# Nanobody mutations at a strand surface of a DUF4468 protein

A glutamate sits on a strand of the target, the DUF4468 domain-containing protein from Antarcticibacterium, setting a negative charge directly beside a valine and an isoleucine. The binder is a nanobody that meets this mixed surface. All structures and effects on binding described here are presumably sensible estimates from modelling, and none is a measurement.

Target sequence: MKITLLFLLVLTTTSGISQEVYTSHATQHFPSAEVISMDRVITVDDQKITIKSVTNENKVKIQTLQITGKVTNYDNGYSFVEYRCTTRNSRSPSTVIIKKDRPSFITLLQPSLTDHNTLEELKILLDR

Starting nanobody: QVQLQESGGGLVQPGGSLRLSCAASGSISSINSMGWYRQTPGNQRELVATISSRGVTNYADSLKGRFTISRENAENTVYLQMNSLKPEDTAIYYCKYPGLDDDFHILDYWGQGTQVTVSS

Backbone model:
Amino acid sequence: MKITLLFLLVLTTTSGISQEVYTSHATQHFPSAEVISMDRVITVDDQKITIKSVTNENKVKIQTLQITGKVTNYDNGYSFVEYRCTTRNSRSPSTVIIKKDRPSFITLLQPSLTDHNTLEELKILLDR
Amino acid sequence: QVQLQESGGGLVQPGGSLRLSCAASGSISSINSMGWYRQTPGNQRELVATISSRGVTNYADSLKGRFTISRENAENTVYLQMNSLKPEDTAIYYCKYPGLDDDFHILDYWGQGTQVTVSS
Repeated sequence: MKITLLFLLVLTTTSGISQEVYTSHATQHFPSAEVISMDRVITVDDQKITIKSVTNENKVKIQTLQITGKVTNYDNGYSFVEYRCTTRNSRSPSTVIIKKDRPSFITLLQPSLTDHNTLEELKILLDR
Repeated sequence: QVQLQESGGGLVQPGGSLRLSCAASGSISSINSMGWYRQTPGNQRELVATISSRGVTNYADSLKGRFTISRENAENTVYLQMNSLKPEDTAIYYCKYPGLDDDFHILDYWGQGTQVTVSS
């Protein structure tokens, strides 16, 4: 009598977690529209947004934004996901906005260091 | 780590022209935008013009096409051609190199400024 042992590994459930990955080499300030060189890899999953950046001095920095809320908005015939986030070292929330289909940039809204009542708007320009 | 060297300012009569130059050096990228701002006593710095590495320009509306920004990417140098100068253009002109700090907040680099005086 053969006993067939079915291995239903937890690995198959963990491999089902969706992750979007974006690359960038430039960031744009708003409203000035000034462009800054910065290589980045942006990873989005259900719980967090991770931004890995390489500075002009070849330093690697990693920023982890914990997702606390998610809203799908519609504008001009396009769907956008608005992620409400916090950082480990920031008490002020950040917002990340990504078009659902083939985005050309990611918008980051964050409080200014010099005036916490003012938002900085950055567009991370995507390579694809 | 970024150094900006401005030149080309001076005294000029109304209706005259000047060309400002700014060379960037240090830990820089030719991809970054560069720009010109100006300041009069008692006021905040105001935008004059910016230019991207691809030549996309942005001007303050009040300048009405009298100023032209241009860029030499191989030298990381921007120019401001100022024509039909008026007494109201009298200001300190600052070169700007935009950046981000290690925490991804805005960190701008500024030149020391060059005086432009338009007077008869």

Numbering is sequential along each chain and follows no antibody scheme. Initially, the glutamate, target E34, forms a salt bridge with binder K96 and a hydrogen bond with binder framework residue Y37. CDR1 lies along target V35 to S37, while CDR3 reaches target M38, K59 and E120. All mutations are in the binder. Each mutant is built on and compared with the baseline, the best design up to that point.

## V56M and N58V

In CDR2, V56 has no stable target contact and N58 only grazes target S32. Predicted binding is reduced, and the pair is dropped. The mutant cannot be placed reliably, and the sparse original contacts do not explain the loss.

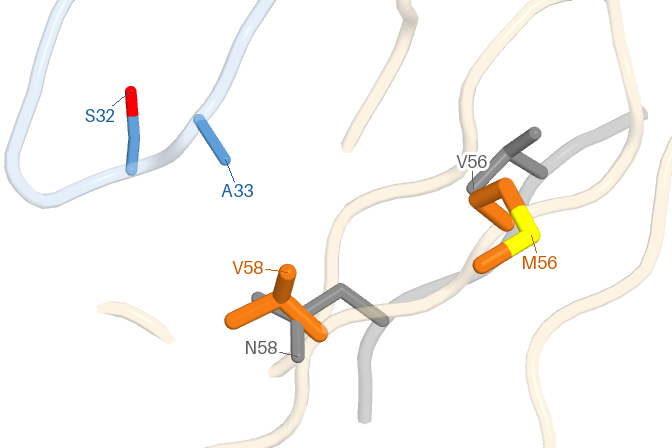
V56M and N58V near target S32 and A33, with old side chains gray, new ones orange and target residues blue. In every panel, a dashed line is a polar contact in that particular model; the text follows the consensus of the predictions, so the two can differ.

## G99S and H105K

In CDR3, G99 brushes target H29 and I36, while H105 lies against target Q110, L113 and E120 and hydrogen-bonds to E120. The modelled interaction gets much weaker, with no dependable pose. This baseline may need the histidine's contacts or the glycine's flexibility.

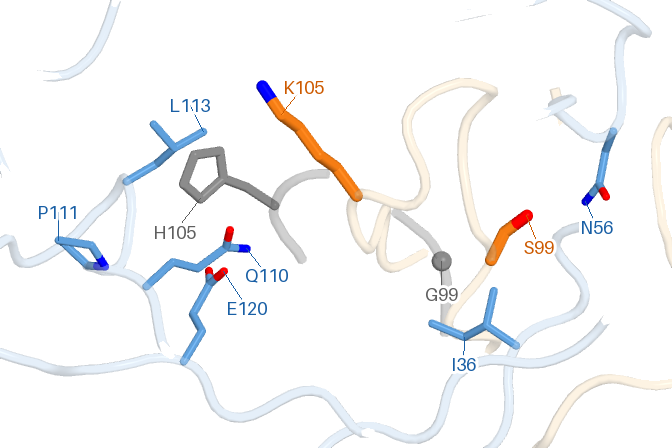
H105K and G99S overlaid on the baseline pose, near target I36, Q110, L113 and E120.

## I31Q, Y97W and G99N

CDR1 residue I31 rests on target S37. In CDR3, Y97 skims target N56, and G99 skims target H29 and I36. The combination is predicted to be very harmful. No reliable complex emerges, and the loss cannot be assigned to any single mutation.

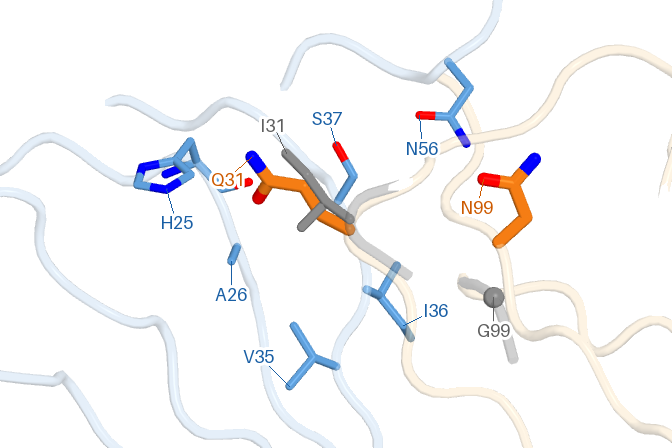
I31Q and G99N overlaid on the baseline pose, near target I36, S37 and N56.

## S29L, T50Y and F104H

S29 in CDR1 lightly touches target S37 and N56, and T50 in CDR2 sits against target E34. F104 in CDR3 covers target M38, S53 and Q63, with a backbone hydrogen bond to Q110. Predicted binding is far weaker, and the pose is uncertain. Tyrosine may crowd E34, or histidine may be too polar for the patch around M38.

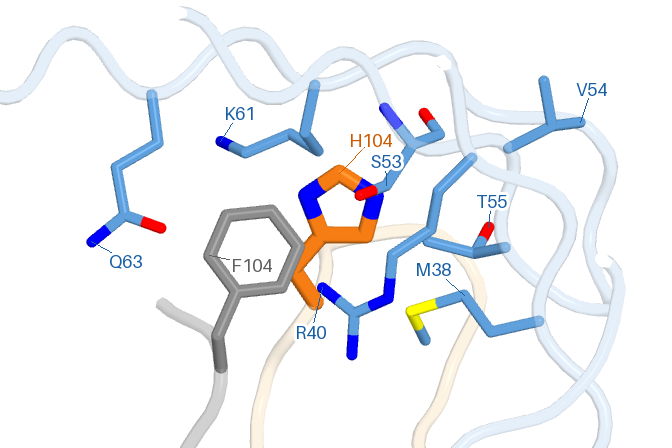
F104H overlaid on the baseline pose, near target M38, S53 and Q63.

## P98F, D101S and H105K

Within CDR3, P98 rests on target E34 and I36, D101 grazes target L113, and H105 contacts target Q110, L113 and E120. Predicted binding is sharply reduced. Without a trustworthy pose, the cause remains open, although an aromatic ring may be too bulky at position 98.

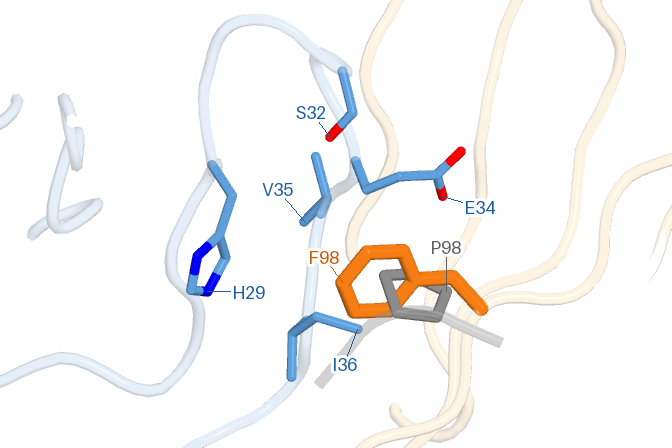
P98F near target H29, E34 and I36.

## S27N and S29R

Both serines are in CDR1, S27 against target E57 and S29 just reaching target S37 and N56. The modelled interaction gets weaker, and the nanobody has no well-defined placement. Arginine could in principle pair with E57, but nothing here indicates that it does.

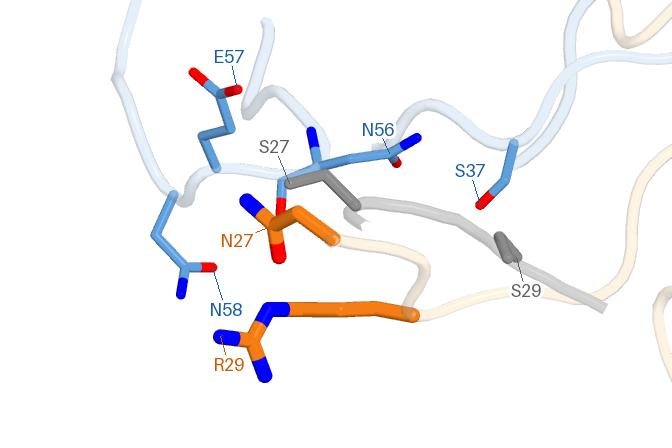
S29R and S27N overlaid on the baseline pose, near target S37, N56 and E57.

## S27G, G99R and D102G

S27 contacts target E57, and G99 lies at the edge of target H29 and I36. D102 in CDR3 forms a salt bridge with target K59 and leans on K61. Predicted binding is much weaker, with no reliable pose, so the starting design remains the baseline. Removing an acid and adding an arginine plausibly suits a loop facing two lysines poorly.

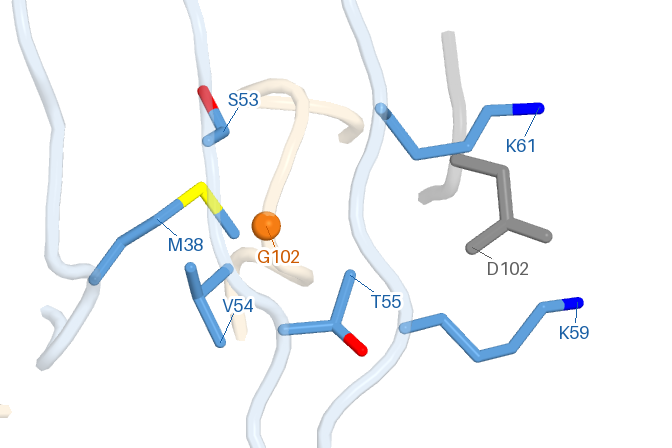
D102G overlaid on the baseline pose, near target T55, K59 and K61.

## V56M, F104L and I106Q

V56 has no lasting target contact, and F104 covers target M38, S53 and Q63. I106 in CDR3 lies against target H29 and E120, its backbone hydrogen-bonding to E120. Predicted binding is greatly improved, and this mutant becomes the baseline.

L104 sits on target M38, S53 and K61, Q106 hydrogen-bonds to target E34, and M56 remains free of stable contacts. Binder D102 now packs against target K59, while binder H105 loses its contact with Q110 and its bond to E120. An amide donor for the glutamate and a more compact side chain at 104 may seat CDR3 better, though neither is tested alone.

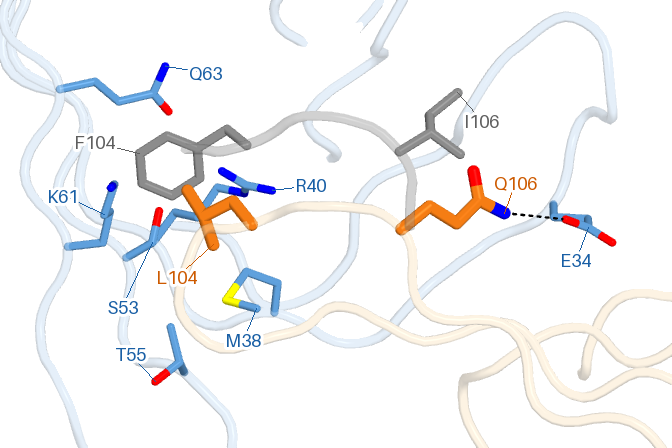
F104L and I106Q near target E34, M38, S53 and K61.

## N58V and P98L

N58 grazes target S32, and P98 lies on target E34 and I36. The pair is predicted to be helpful and is carried forward.

The pose shifts, with V58 meeting target V35 and L98 retaining the proline's partners. In CDR1, S29 and S30 gain hydrogen bonds to target N56, while I31 and N32 give up their contacts with target S37 and I36. Aliphatic side chains probably suit the strand's valine and isoleucine. The baseline now includes both V56M and N58V, so their earlier loss evidently depends on context.

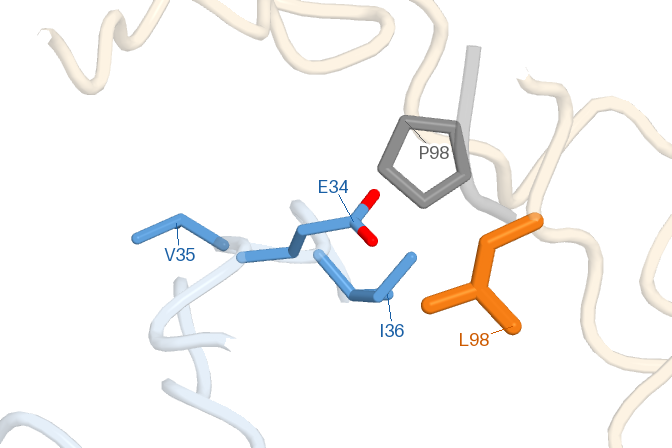
P98L near target E34, V35 and I36.

## S33T, S53N and H105K

In this baseline, CDR1 residue S33 hydrogen-bonds to target E34, CDR2 residue S53 brushes target S37, and H105 rests on target L113. The modelled interaction gets far weaker, and the mutant is set aside. Its pose is unresolved, but asparagine might fit poorly beside S37.

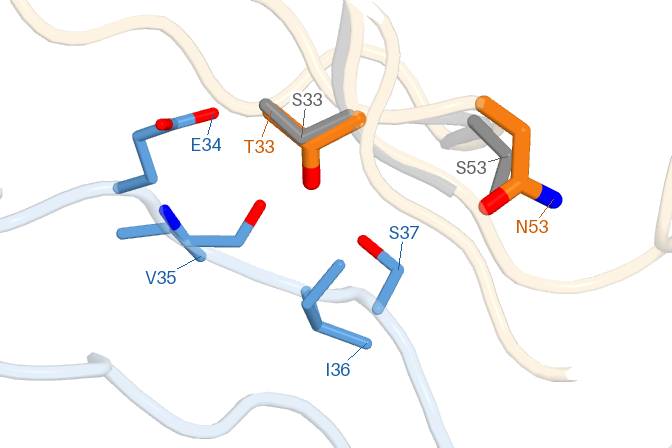
S33T and S53N overlaid on the baseline pose, near target E34, V35 and S37.

## S29Q, D101Q and L104F

S29 hydrogen-bonds to target N56, D101 skims target T55 and N56, and L104 covers target M38, S53 and K61. Predicted binding is essentially unchanged, and the baseline stays.

Q29 packs against target N56 and Q101 against L113. F104 reaches target R40, I51, Q63 and L122, with a backbone bond to Q110. Binder D103 and H105 also gain contacts, but binder V58 leaves target V35 and binder D102 loses its bonds to T55 and N56. The gains and losses appear to cancel.

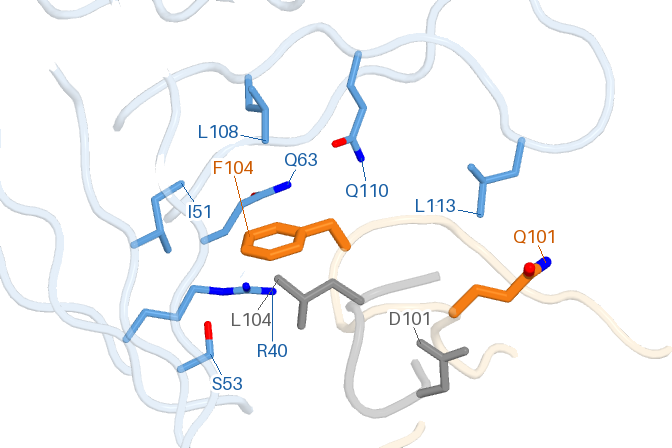
L104F and D101Q near target R40, I51, Q63 and L113, with the baseline overlaid on the mutant's pose.

## S33T, G99S and H105K

S33 hydrogen-bonds to target E34, G99 has no persistent contact, and H105 lies on target L113. Predicted binding is stronger, and all three mutations join the baseline.

T33 bonds to the backbone of target V35, K105 rests on target T114, and S99 makes no stable contact. Binder S29 and D102 lose bonds to target N56, and binder T50 leaves E34. The contacts do not readily explain the gain. G99S and H105K are harmful in the starting design's prediction, perhaps because H105 there still bonds to E120. Comparison with the S33T, S53N and H105K mutant suggests that S53N hurts, G99S helps, or both.

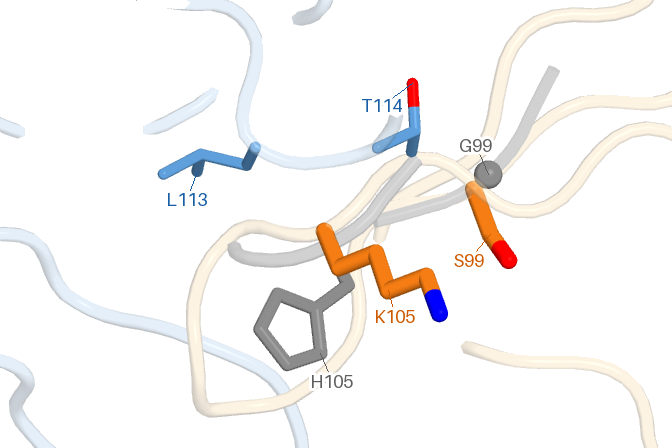
H105K and G99S near target L113 and T114.

## T33S, S52A and L104F

T33 bonds to the backbone of target V35, S52 in CDR2 hydrogen-bonds to target S37, and L104 covers target M38, S53, K61 and Q63. These mutations are predicted to be strongly harmful and are not kept.

Binder S33 preserves the backbone bond, and F104 keeps the leucine's partners while adding T55. A52 packs along target V35 to S37 but has no hydroxyl to bond with. Binder L100 leaves target M38, while binder S29, I31 and T50 gain contacts. The missing hydroxyl is a plausible cause, since serine at 33 and phenylalanine at 104 are tolerated together in an earlier mutant.

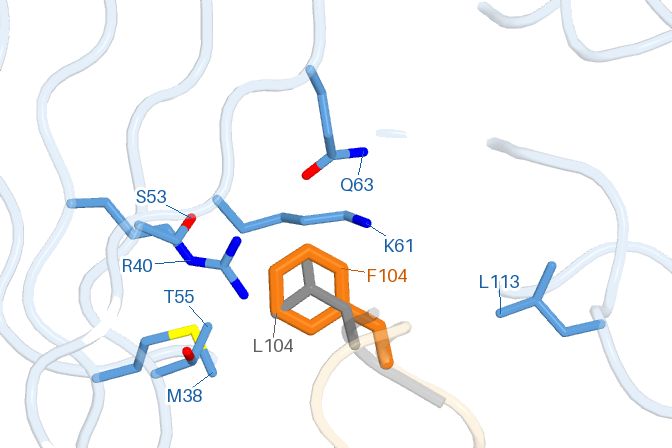
L104F near target M38, S53, T55, K61 and Q63.

## S29T, D103I and L104W

S29 grazes target N56, D103 in CDR3 forms a salt bridge with target K61, and L104 fills the patch around target M38. Predicted binding is greatly reduced, and no credible pose is found. Isoleucine cannot pair with the lysine, and tryptophan may be too large for the patch.

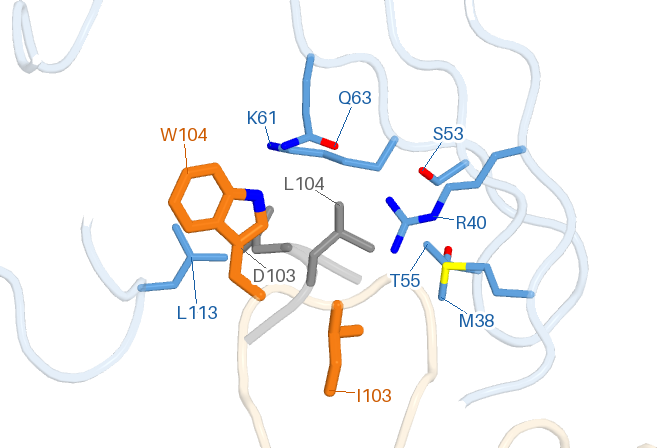
L104W and D103I overlaid on the baseline pose, near target M38, K61 and Q63.

## D102T, L104I and Q106L

D102 bonds to target T55 and pairs with K59, while L104 sits on the M38 patch. Q106 now only brushes target H29, E34 and T114. The modelled interaction gets much weaker, leaving the placement uncertain. As with D102G, the lost charge is a likely contributor, although isoleucine's branching or the loss of the amide may also matter.

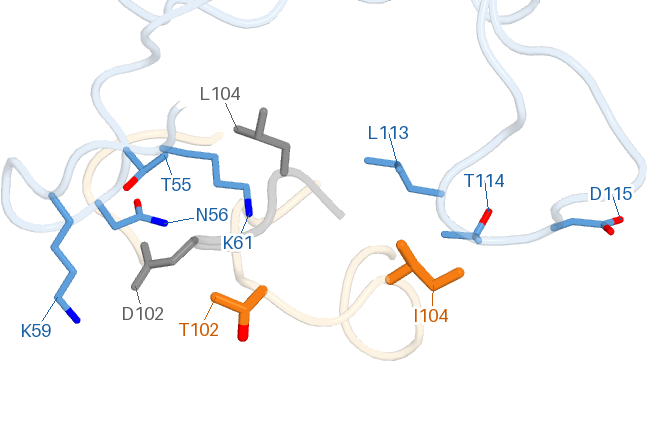
L104I and D102T overlaid on the baseline pose, near target T55, K59 and K61.

## M56L, V58Y and D102E

M56 by now rests on target A26 and V35, V58 also touches V35, and D102 engages target T55 and K59. Predicted binding is weaker, so the baseline is retained.

L56 keeps V35 but loses A26, and Y58 contacts target A33 in place of V35. E102 preserves the salt bridge without the bond to T55. Side-chain length and shape therefore seem to matter even where charge or hydrophobicity is conserved.

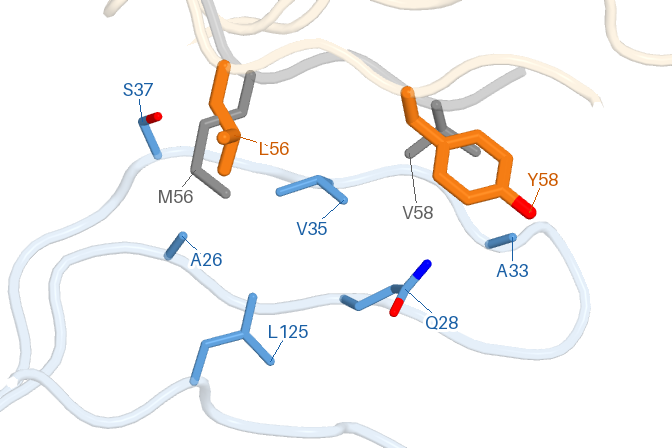
M56L and V58Y near target A26, A33 and V35.

## What the predictions favor

The best design carries S33T, V56M, N58V, P98L, G99S, F104L, H105K and I106Q. Its interface is modelled with confidence, and its predicted binding is far stronger than that of the starting nanobody.

Final nanobody: QVQLQESGGGLVQPGGSLRLSCAASGSISSINTMGWYRQTPGNQRELVATISSRGMTVYADSLKGRFTISRENAENTVYLQMNSLKPEDTAIYYCKYLSLDDDLKQLDYWGQGTQVTVSS

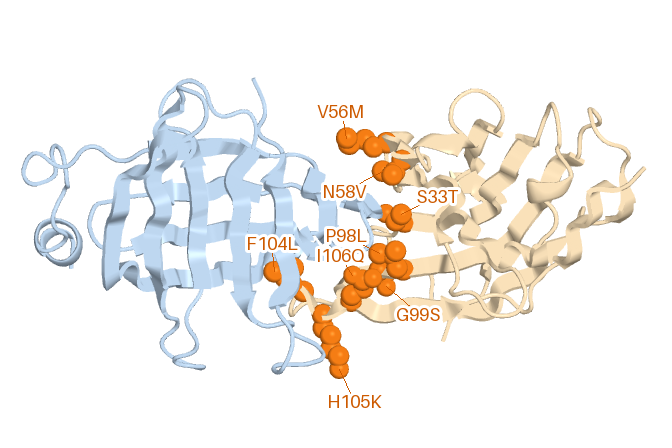
The final complex, with the target pale blue, the binder pale orange and side chains that differ from the start as orange spheres.

The predictions favor a binder that meets target E34 with a positive charge and a hydrogen-bond donor, here K96 and Y37, and covers the nearby hydrophobic residues with aliphatic side chains. Binder M56 and V58 lie on target V35, L98 and L100 on I36, and I31, L100 and L104 on M38. Small hydroxyl residues suit the polar groups along this surface, with binder T33 bonding to the V35 backbone, S52 to S37 and S30 to N56. Complementary charges complete the interface: binder D102 and D103 pair with target K59 and K61, and binder R54 with target D39.

The models argue against removing either aspartate or the hydroxyl at binder position 52. Aromatic replacements at binder positions 50, 58, 98 and 104 appear only in mutants with unchanged or weaker predicted binding. Because every mutant combines several mutations, these preferences are inferences, and a mutation disfavored on one baseline can belong to a favored combination on another.